# Fitting a nanobody to a response regulator

A protein surface that mixes hydrocarbon with charge poses a chemical problem: a binder gains by shielding nonpolar atoms from water, but pays for burying polar groups without a partner. This site, on a response regulator from Myxococcota, sets methionine, leucine, isoleucine and proline beside lysine, arginine and glutamate, across helices and a loop.

The target sequence is: MRILVVEDQDSIRKMIEALVQARGYSVTAVANGAKAIDVATTDPPKLVLLDLMLPGQYDGFEVCRRLRADPTTRSIPVIIISALDDPDSRAKATDAGANAYYTKPFSPIALLKEIERQVGAG

The starting nanobody is: QVQLVESGGGLVQPGGSLRLSCAASGFTFSKYVMNWYRQVPGQGLEWVTSILSTGLTSYADSVKGRFTVSRDNPKSTVSLQMNSLKPEDTGVYYCMAFSLRNISEPHWGQGTQVTVSS

The two are predicted to dock like this:
Amino acid sequence: MRILVVEDQDSIRKMIEALVQARGYSVTAVANGAKAIDVATTDPPKLVLLDLMLPGQYDGFEVCRRLRADPTTRSIPVIIISALDDPDSRAKATDAGANAYYTKPFSPIALLKEIERQVGAG
Amino acid sequence: QVQLVESGGGLVQPGGSLRLSCAASGFTFSKYVMNWYRQVPGQGLEWVTSILSTGLTSYADSVKGRFTVSRDNPKSTVSLQMNSLKPEDTGVYYCMAFSLRNISEPHWGQGTQVTVSS
């Protein structure tokens, strides 16, 4: 079962990889939105962990919108992990089709519980 | 039986330092994620920091740069060095442990009081 991690900060990416790999998931990690879209459409993951603030052409809102527009990726659960905590950013993430929103920094156990809720790890 | 026992709390002036310790027993300490939480007056339980079995750490923004978590696997202890303490750091600090093999059963200590007051 593969998780796509879209996060440009090395320390956060390494933490997420360590947690999800220890739970038995395989991980593909990318640092920008264009690569995230390419990977998700070429080899669809079971779940996407998505930062809103990404370098390059596509921010996390646009990545989420594009995943929802494509039939091959439309149903993939998307958990937002973002430093943005204002109501406007949360509303935009919901409108773009995100399934959950977590503010960075996050507790490891809370993130793992949400991942497993989304993928139905039972 | 699993036990987590916190110590090192106390009264300190703003700008001061404290070092909390949590002694663990009853499980394979080196395999567990160790965590600090706090109950701040007027607020719910707040995650402070975690340290993975690999040594990777994560901190809440409110403490980053001021607090340092560390673990000593041979002694089965986790420590929290708290520097530049502020009145808003006042609360009961709890040690928590969970296994990546079973995240539904975290273990909690009874807590130690930290009071930052002039």

All structures and binding outcomes here are computed, not measured in the lab. Numbering runs sequentially along each chain rather than following an antibody scheme.

At the start, the binder's framework residue W47 lies against target P105, F106, S107 and P108. Of its binding loops, CDR2 meets target M15, L19 and P108, while CDR3 spans A22, R23, P108, I109, L112 and K113. Each mutant is compared with the parent sequence, meaning the best design so far. Mutations always refer to the binder.

## T54V+S58I

In CDR2, T54 has no lasting contact with the target, and S58 only grazes target M15 and F106. Introducing T54V+S58I raises the binder's predicted affinity, and this mutant becomes the parent sequence. I58 rests against target M15, P105 and P108, while V54 still makes no stable contact. Replacing a small hydroxyl side chain with branched hydrocarbon plausibly suits this nonpolar patch, although neither mutation is tested alone.

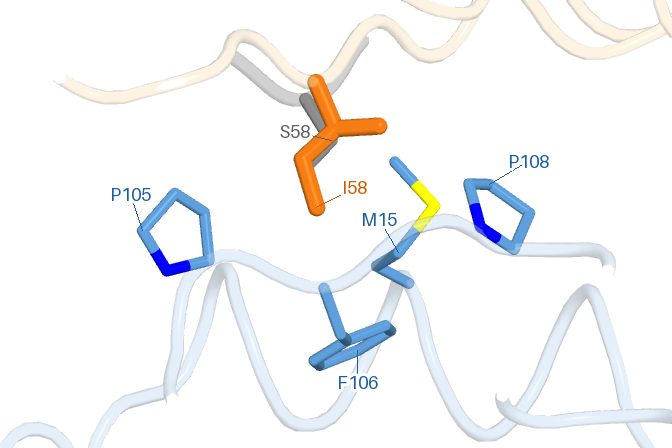
S58I is shown near target M15, P105, F106 and P108, with the old side chain gray, the new one orange and target residues blue. In every panel, a dashed line is a polar contact in that particular model; the discussion ignores those that don't recur across predictions.

## Y59D+F98M

Y59 in CDR2 brushes target P105, while F98 in CDR3 now lies against target P108, I109 and L112. According to the prediction, Y59D+F98M makes the binder far worse at holding the target. No reliable bound arrangement emerges, so there are no new contacts to interpret. Losing either ring, or adding a charge, could be responsible.

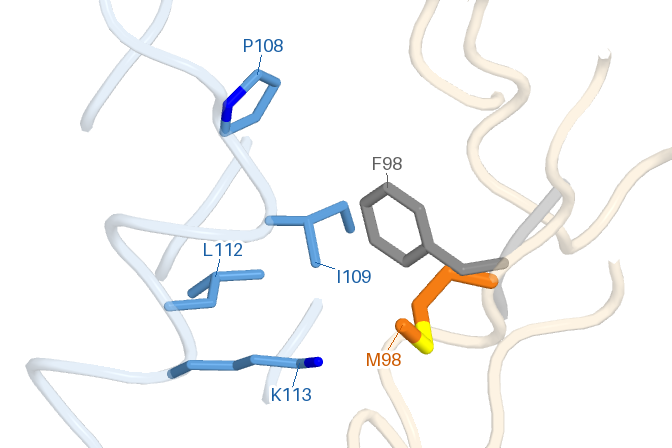
F98M is shown with target P108, I109, L112 and K113.

## I58V+F98Y

I58 contacts target M15, P105 and P108, and F98 covers target P108, I109 and L112. For this binder, I58V+F98Y greatly hinders predicted binding, and its position on the target becomes uncertain. The chemical changes are small: valine removes one carbon and tyrosine adds a hydroxyl. Either might disturb a close nonpolar fit.

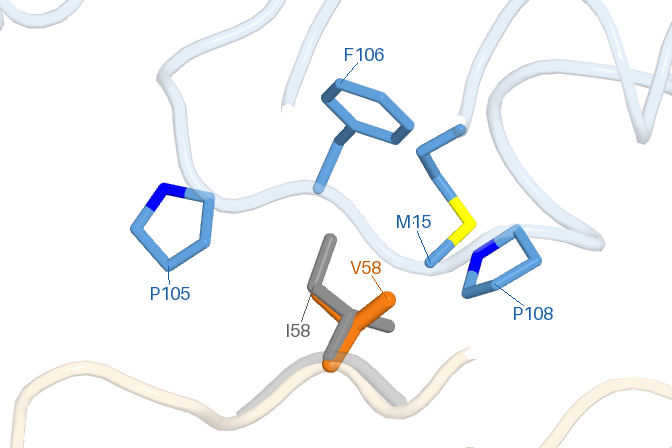
I58V, overlaid on the parent's pose, is shown with target M15, P105, F106 and P108.

## S50D+T57S+F98S

In CDR2, S50 sits against target P108 and T57 skims target M15; F98 also meets P108, along with I109 and L112. Introducing these mutations sharply lowers predicted affinity, leaving no dependable model of the complex. A carboxylate beside proline and a small polar residue replacing a ring both seem poorly matched to hydrocarbon, but their effects cannot be separated.

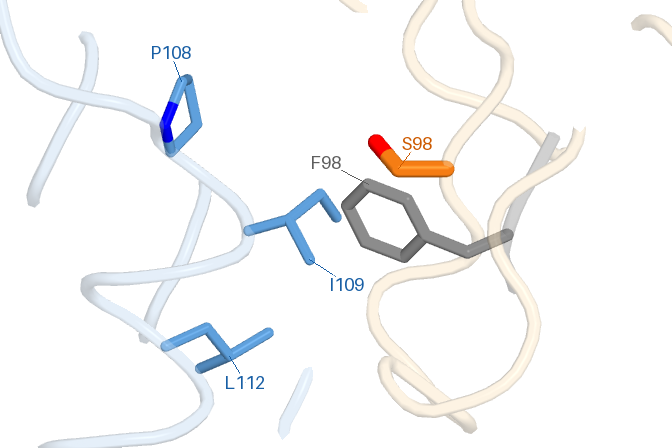
F98S is shown with target P108, I109 and L112.

## L56W

L56 in CDR2 leans on target M15. According to the prediction, L56W makes the binder no better or worse at holding the target, so leucine stays. Tryptophan reaches target K14 and A18 as well as M15. The position appears to have room for a large ring, but wider contact does not automatically bring a gain.

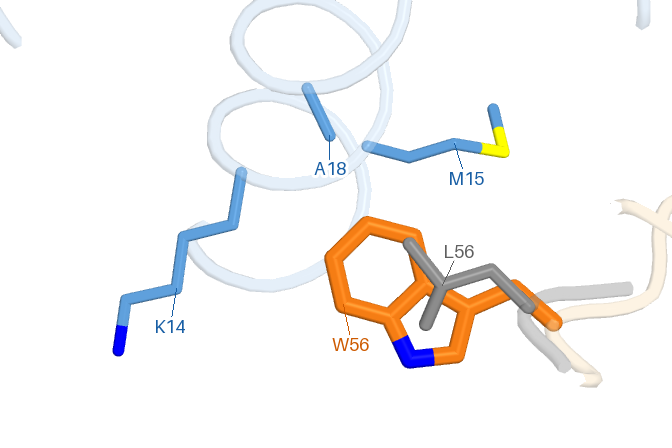
L56W is shown with target K14, M15 and A18.

## T57N+F98V

T57 lightly touches target M15, and F98 spans target P108, I109 and L112. This pair strongly hinders computed binding. N57 has no stable contact, and V98 retains only I109. Elsewhere, binder W47 and I58 lose target P105, and binder M96 loses target I109. Valine may be too short to seat the surrounding interface, though T57N could contribute.

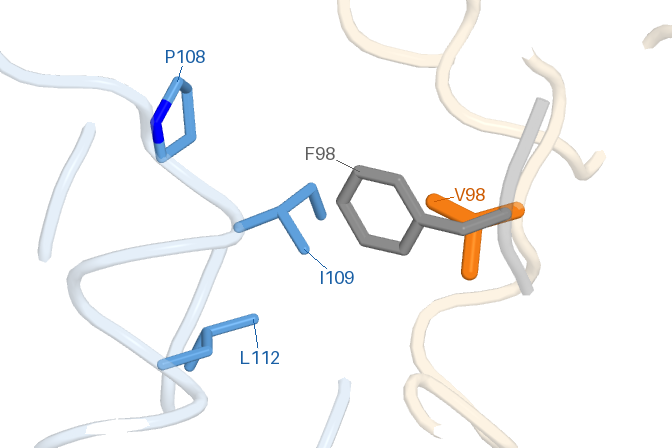
F98V is shown with target P108, I109 and L112.

## S50W+L100W

S50 adjoins target P108. L100 in CDR3 contacts target A22 and forms a backbone hydrogen bond to target R23. Introducing S50W+L100W lowers predicted affinity by a wide margin, and the binder cannot be placed with confidence. Crowding is a reasonable guess, particularly where tryptophan replaces a small serine, but either ring could be the cause.

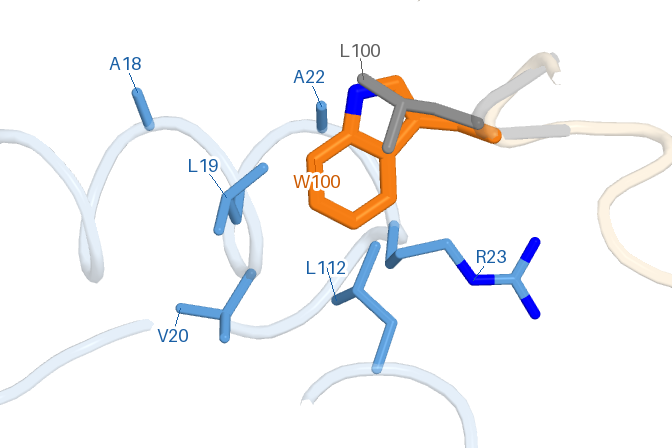
L100W, overlaid on the parent's pose, is shown with target A18, L19, V20, A22, R23 and L112.

## F98W

Here F98, which rests on target P108, I109 and L112, changes alone. The prediction is that F98W makes the binder worse at holding the target. W98 reaches the same residues, but its neighbors' contacts change. Binder M96 loses target I109 and binder R101 loses its backbone hydrogen bond to target R23, while binder L100 and I103 gain packing against R23 and I109, respectively. The larger ring probably shifts the loop, suggesting that aromatic character alone is not enough.

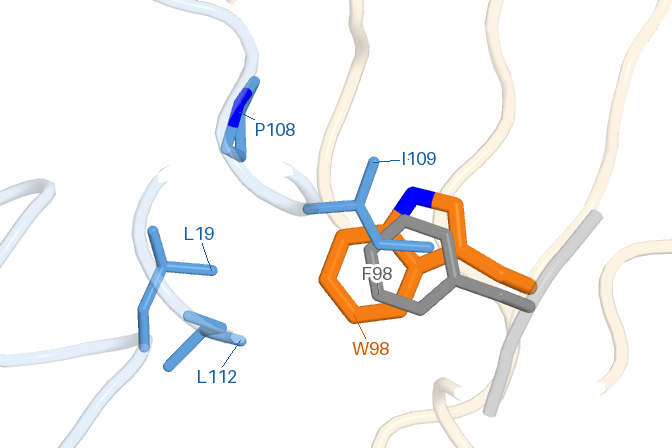
F98W is shown with target L19, P108, I109 and L112.

## R101Y

R101 in CDR3 makes a backbone hydrogen bond to target R23. For this binder, R101Y is predicted to be binding-neutral, and it is not carried forward. Y101 only grazes target A22 and R23. The hydrogen bond disappears without a clear cost, so it may matter little in this parent.

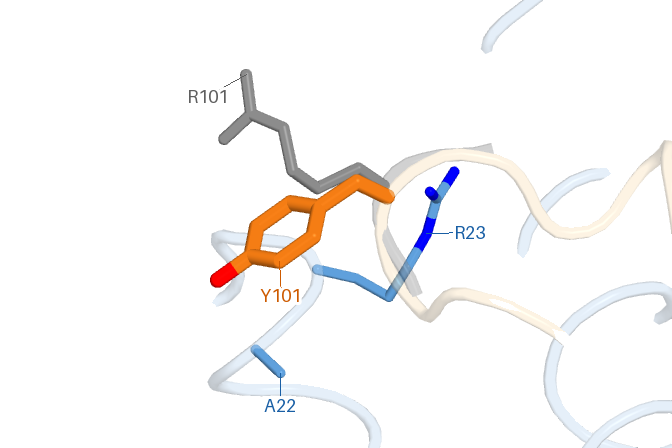
R101Y is shown with target A22 and R23.

## L52Y+L56G+N102Q

In CDR2, L52 contacts target M15 and L19, and L56 also meets M15; N102 in CDR3 brushes target R23. Introducing the three mutations greatly lowers modelled affinity, with no trustworthy pose to inspect. Tyrosine adds bulk and a hydroxyl, while glycine removes a side chain and loosens the backbone. Either could spoil the cover over M15, and an effect of N102Q cannot be excluded.

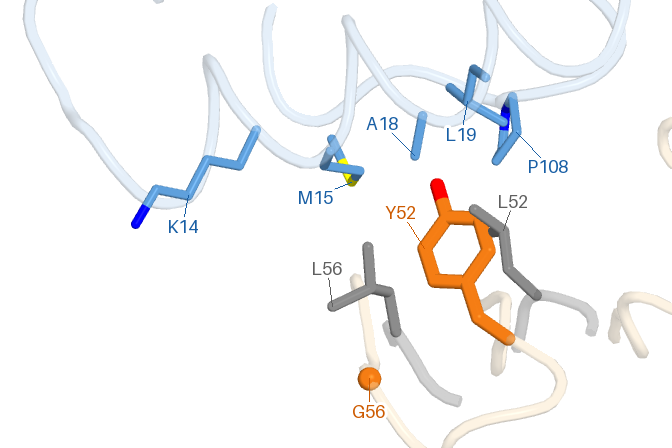
L52Y and L56G are shown with target K14, M15, A18, L19 and P108.

## L100V+I103P

L100 touches target A22 and hydrogen-bonds through its backbone to R23. Further along CDR3, I103 lies against target R23, L112 and K113. According to the prediction, L100V+I103P weakens the binder's hold. V100 keeps leucine's interactions and adds packing against R23 and L112, but P103 retains only L112. Proline's shorter reach or restricted backbone is the likelier cause, though it is not isolated.

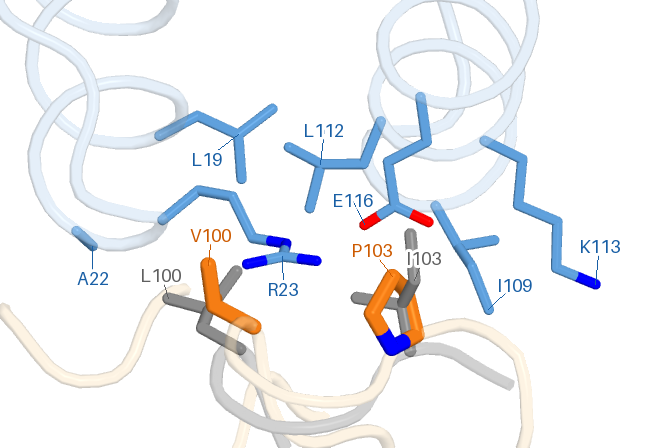
L100V and I103P are shown with target L19, A22, R23, I109, L112, K113 and E116.

## L56F+L100V+P106Q

L56 meets target M15, L100 engages target A22 and R23, and P106 in CDR3 contacts target I109. This combination helps predicted binding and becomes the parent sequence.

F56 covers target K14, M15 and A18. V100 nestles against target A22, R23 and L112 with its backbone hydrogen bond intact, and Q106 keeps I109. Binder L52 gains target P108, while binder I58 and I103 release target P105 and R23, respectively. Broader packing may explain the gain, but L56W reached the same residues without benefit, and no single mutation can take the credit.

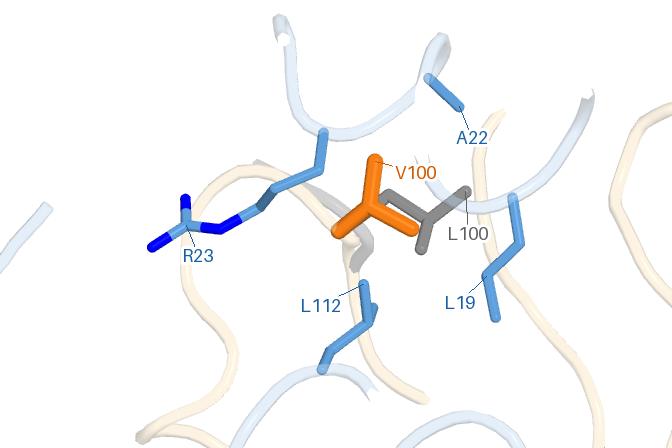
L100V is shown with target L19, A22, R23 and L112.

## Y59L+F98D

Y59 makes glancing contact with target P105, and F98 still covers target P108, I109 and L112. Introducing Y59L+F98D steeply lowers predicted affinity. L59 grazes P105 much as tyrosine did, but D98 keeps only I109, a contact that binder M96 and Q106 both lose. A short, charged side chain probably leaves this patch poorly covered while paying to shed its water.

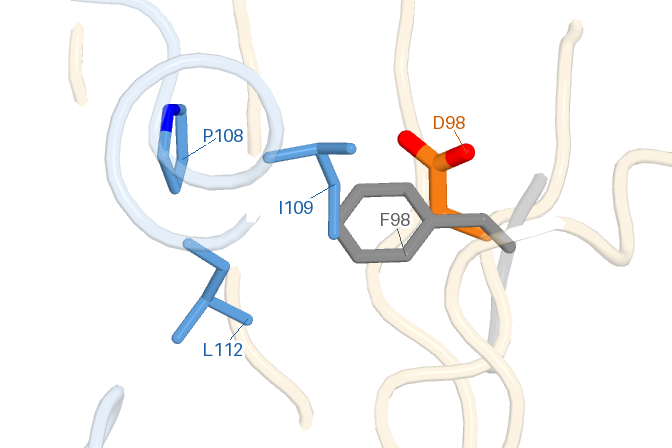
F98D is shown with target P108, I109 and L112.

## L52M+F98V+I103V

L52 touches target M15, L19 and P108; F98 meets target P108, I109 and L112; and I103 contacts target L112 and K113. In the prediction, these mutations make the binder much worse at holding the target, and no convincing complex forms. All the replacements are hydrophobic, which suggests that shape and reach matter as well as oiliness.

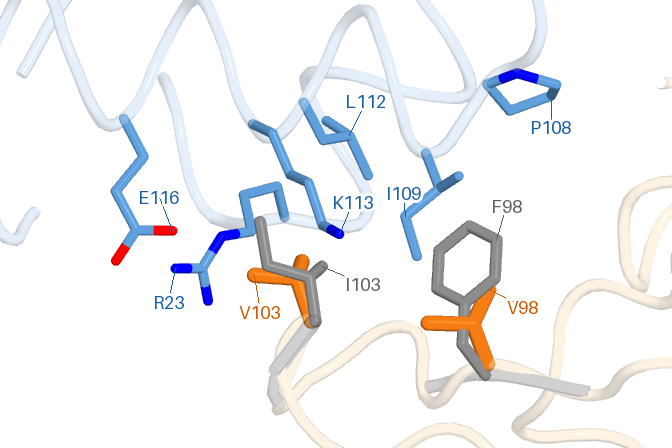
I103V and F98V, overlaid on the parent's pose, are shown with target R23, P108, I109, L112, K113 and E116.

## F56M+V100Y+Q106F

F56 lies over target K14, M15 and A18, V100 against target A22, R23 and L112, and Q106 against target I109. For this binder, the combination hinders predicted binding. All those contacts persist, Y100 adds target L19, and F106 adds target K113. Binder I103 gains target R23, I109 and E116, while binder L52 loses target M15. That loss may matter, but the contacts do not clearly explain the decline.

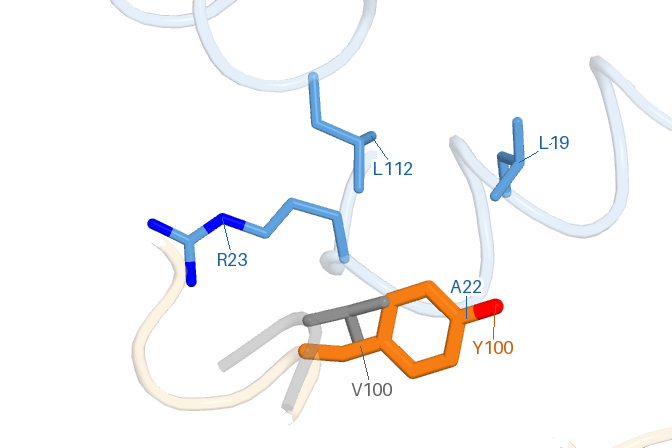
V100Y is shown with target L19, A22, R23 and L112.

## N102D

N102 has no persistent target contact in this parent. Introducing N102D leaves predicted affinity about the same, and asparagine is retained. D102 likewise stays clear of the target, so its charge probably remains in water, where it neither gains a partner nor pays for burial.

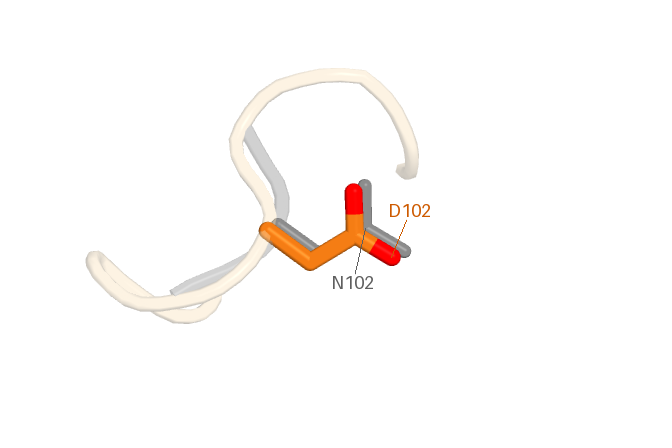
N102D is shown with no target residue near enough to draw.

## Y59L+F98M

Y59 skims target P105, while F98 sits on target P108, I109 and L112. According to the prediction, Y59L+F98M makes the binder worse at holding the target. L59 still skims P105, and M98 keeps P108 and I109 but misses L112. Binder L52 loses P108 and M96 loses I109, although binder V33 gains P108 and I103 gains target E116.

The decline is smaller than with Y59L+F98D, which differs only at position 98. Methionine thus outperforms aspartate here, probably because it preserves some nonpolar cover.

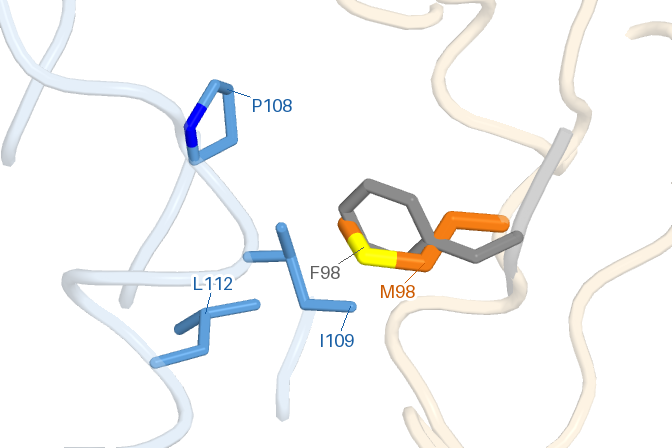
F98M is shown with target P108, I109 and L112.

## V100P

V100 contacts target A22, R23 and L112, with a backbone hydrogen bond to R23. For this binder, V100P helps predicted binding and is kept. P100 retains only the A22 contact and the hydrogen bond. However, binder R101 gains a hydrogen bond to the backbone of target A22, binder V33 meets target P108, and binder I103 reaches target E116. Proline may favor a loop shape that positions its neighbors better.

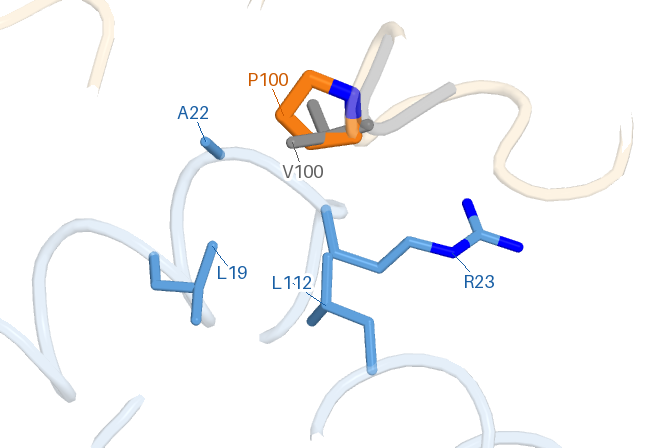
V100P is shown with target L19, A22, R23 and L112.

## What this target wants from a binder

The best design carries T54V+L56F+S58I+L100P+P106Q and is predicted to bind far better than the starting nanobody.

Its sequence is: QVQLVESGGGLVQPGGSLRLSCAASGFTFSKYVMNWYRQVPGQGLEWVTSILSVGFTIYADSVKGRFTVSRDNPKSTVSLQMNSLKPEDTGVYYCMAFSPRNISEQHWGQGTQVTVSS

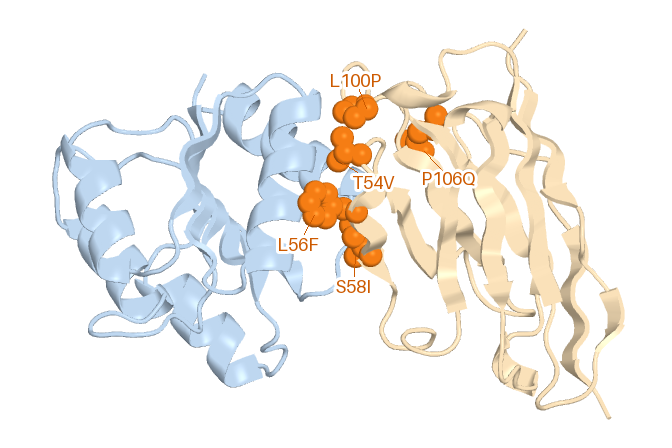
The whole final complex is shown with the target pale blue, the binder pale orange and side chains that differ from the start as orange spheres.

The predictions favor a closely fitted nonpolar surface over target P108, I109 and L112, centered on binder F98. Every mutant replacing that phenylalanine fares worse, although only tryptophan is tested alone. Binder V33, W47, S50, D61, M96 and Q106 complete the cover of target P105 through I109; of these, V33, W47, D61 and M96 are never varied.

Around target M15, the favored combination is binder L52, F56 and I58, all hydrophobic, with some freedom of size at 56. Near target A22 and R23, the predictions prefer proline to valine at binder position 100, with backbone hydrogen bonds securing the loop. Isoleucine at 103 provides the reach to target L112, K113 and E116. Binder positions 101 and 102 tolerate the single mutations tried.

The predictions argue against small, polar or oversized residues at 98. More tentatively, since these come in combinations, they disfavor charge or bulk at 50, glycine at 56, large rings at 100 and shorter side chains at 103. They reward the fit of the whole loop more consistently than added contacts at any one residue.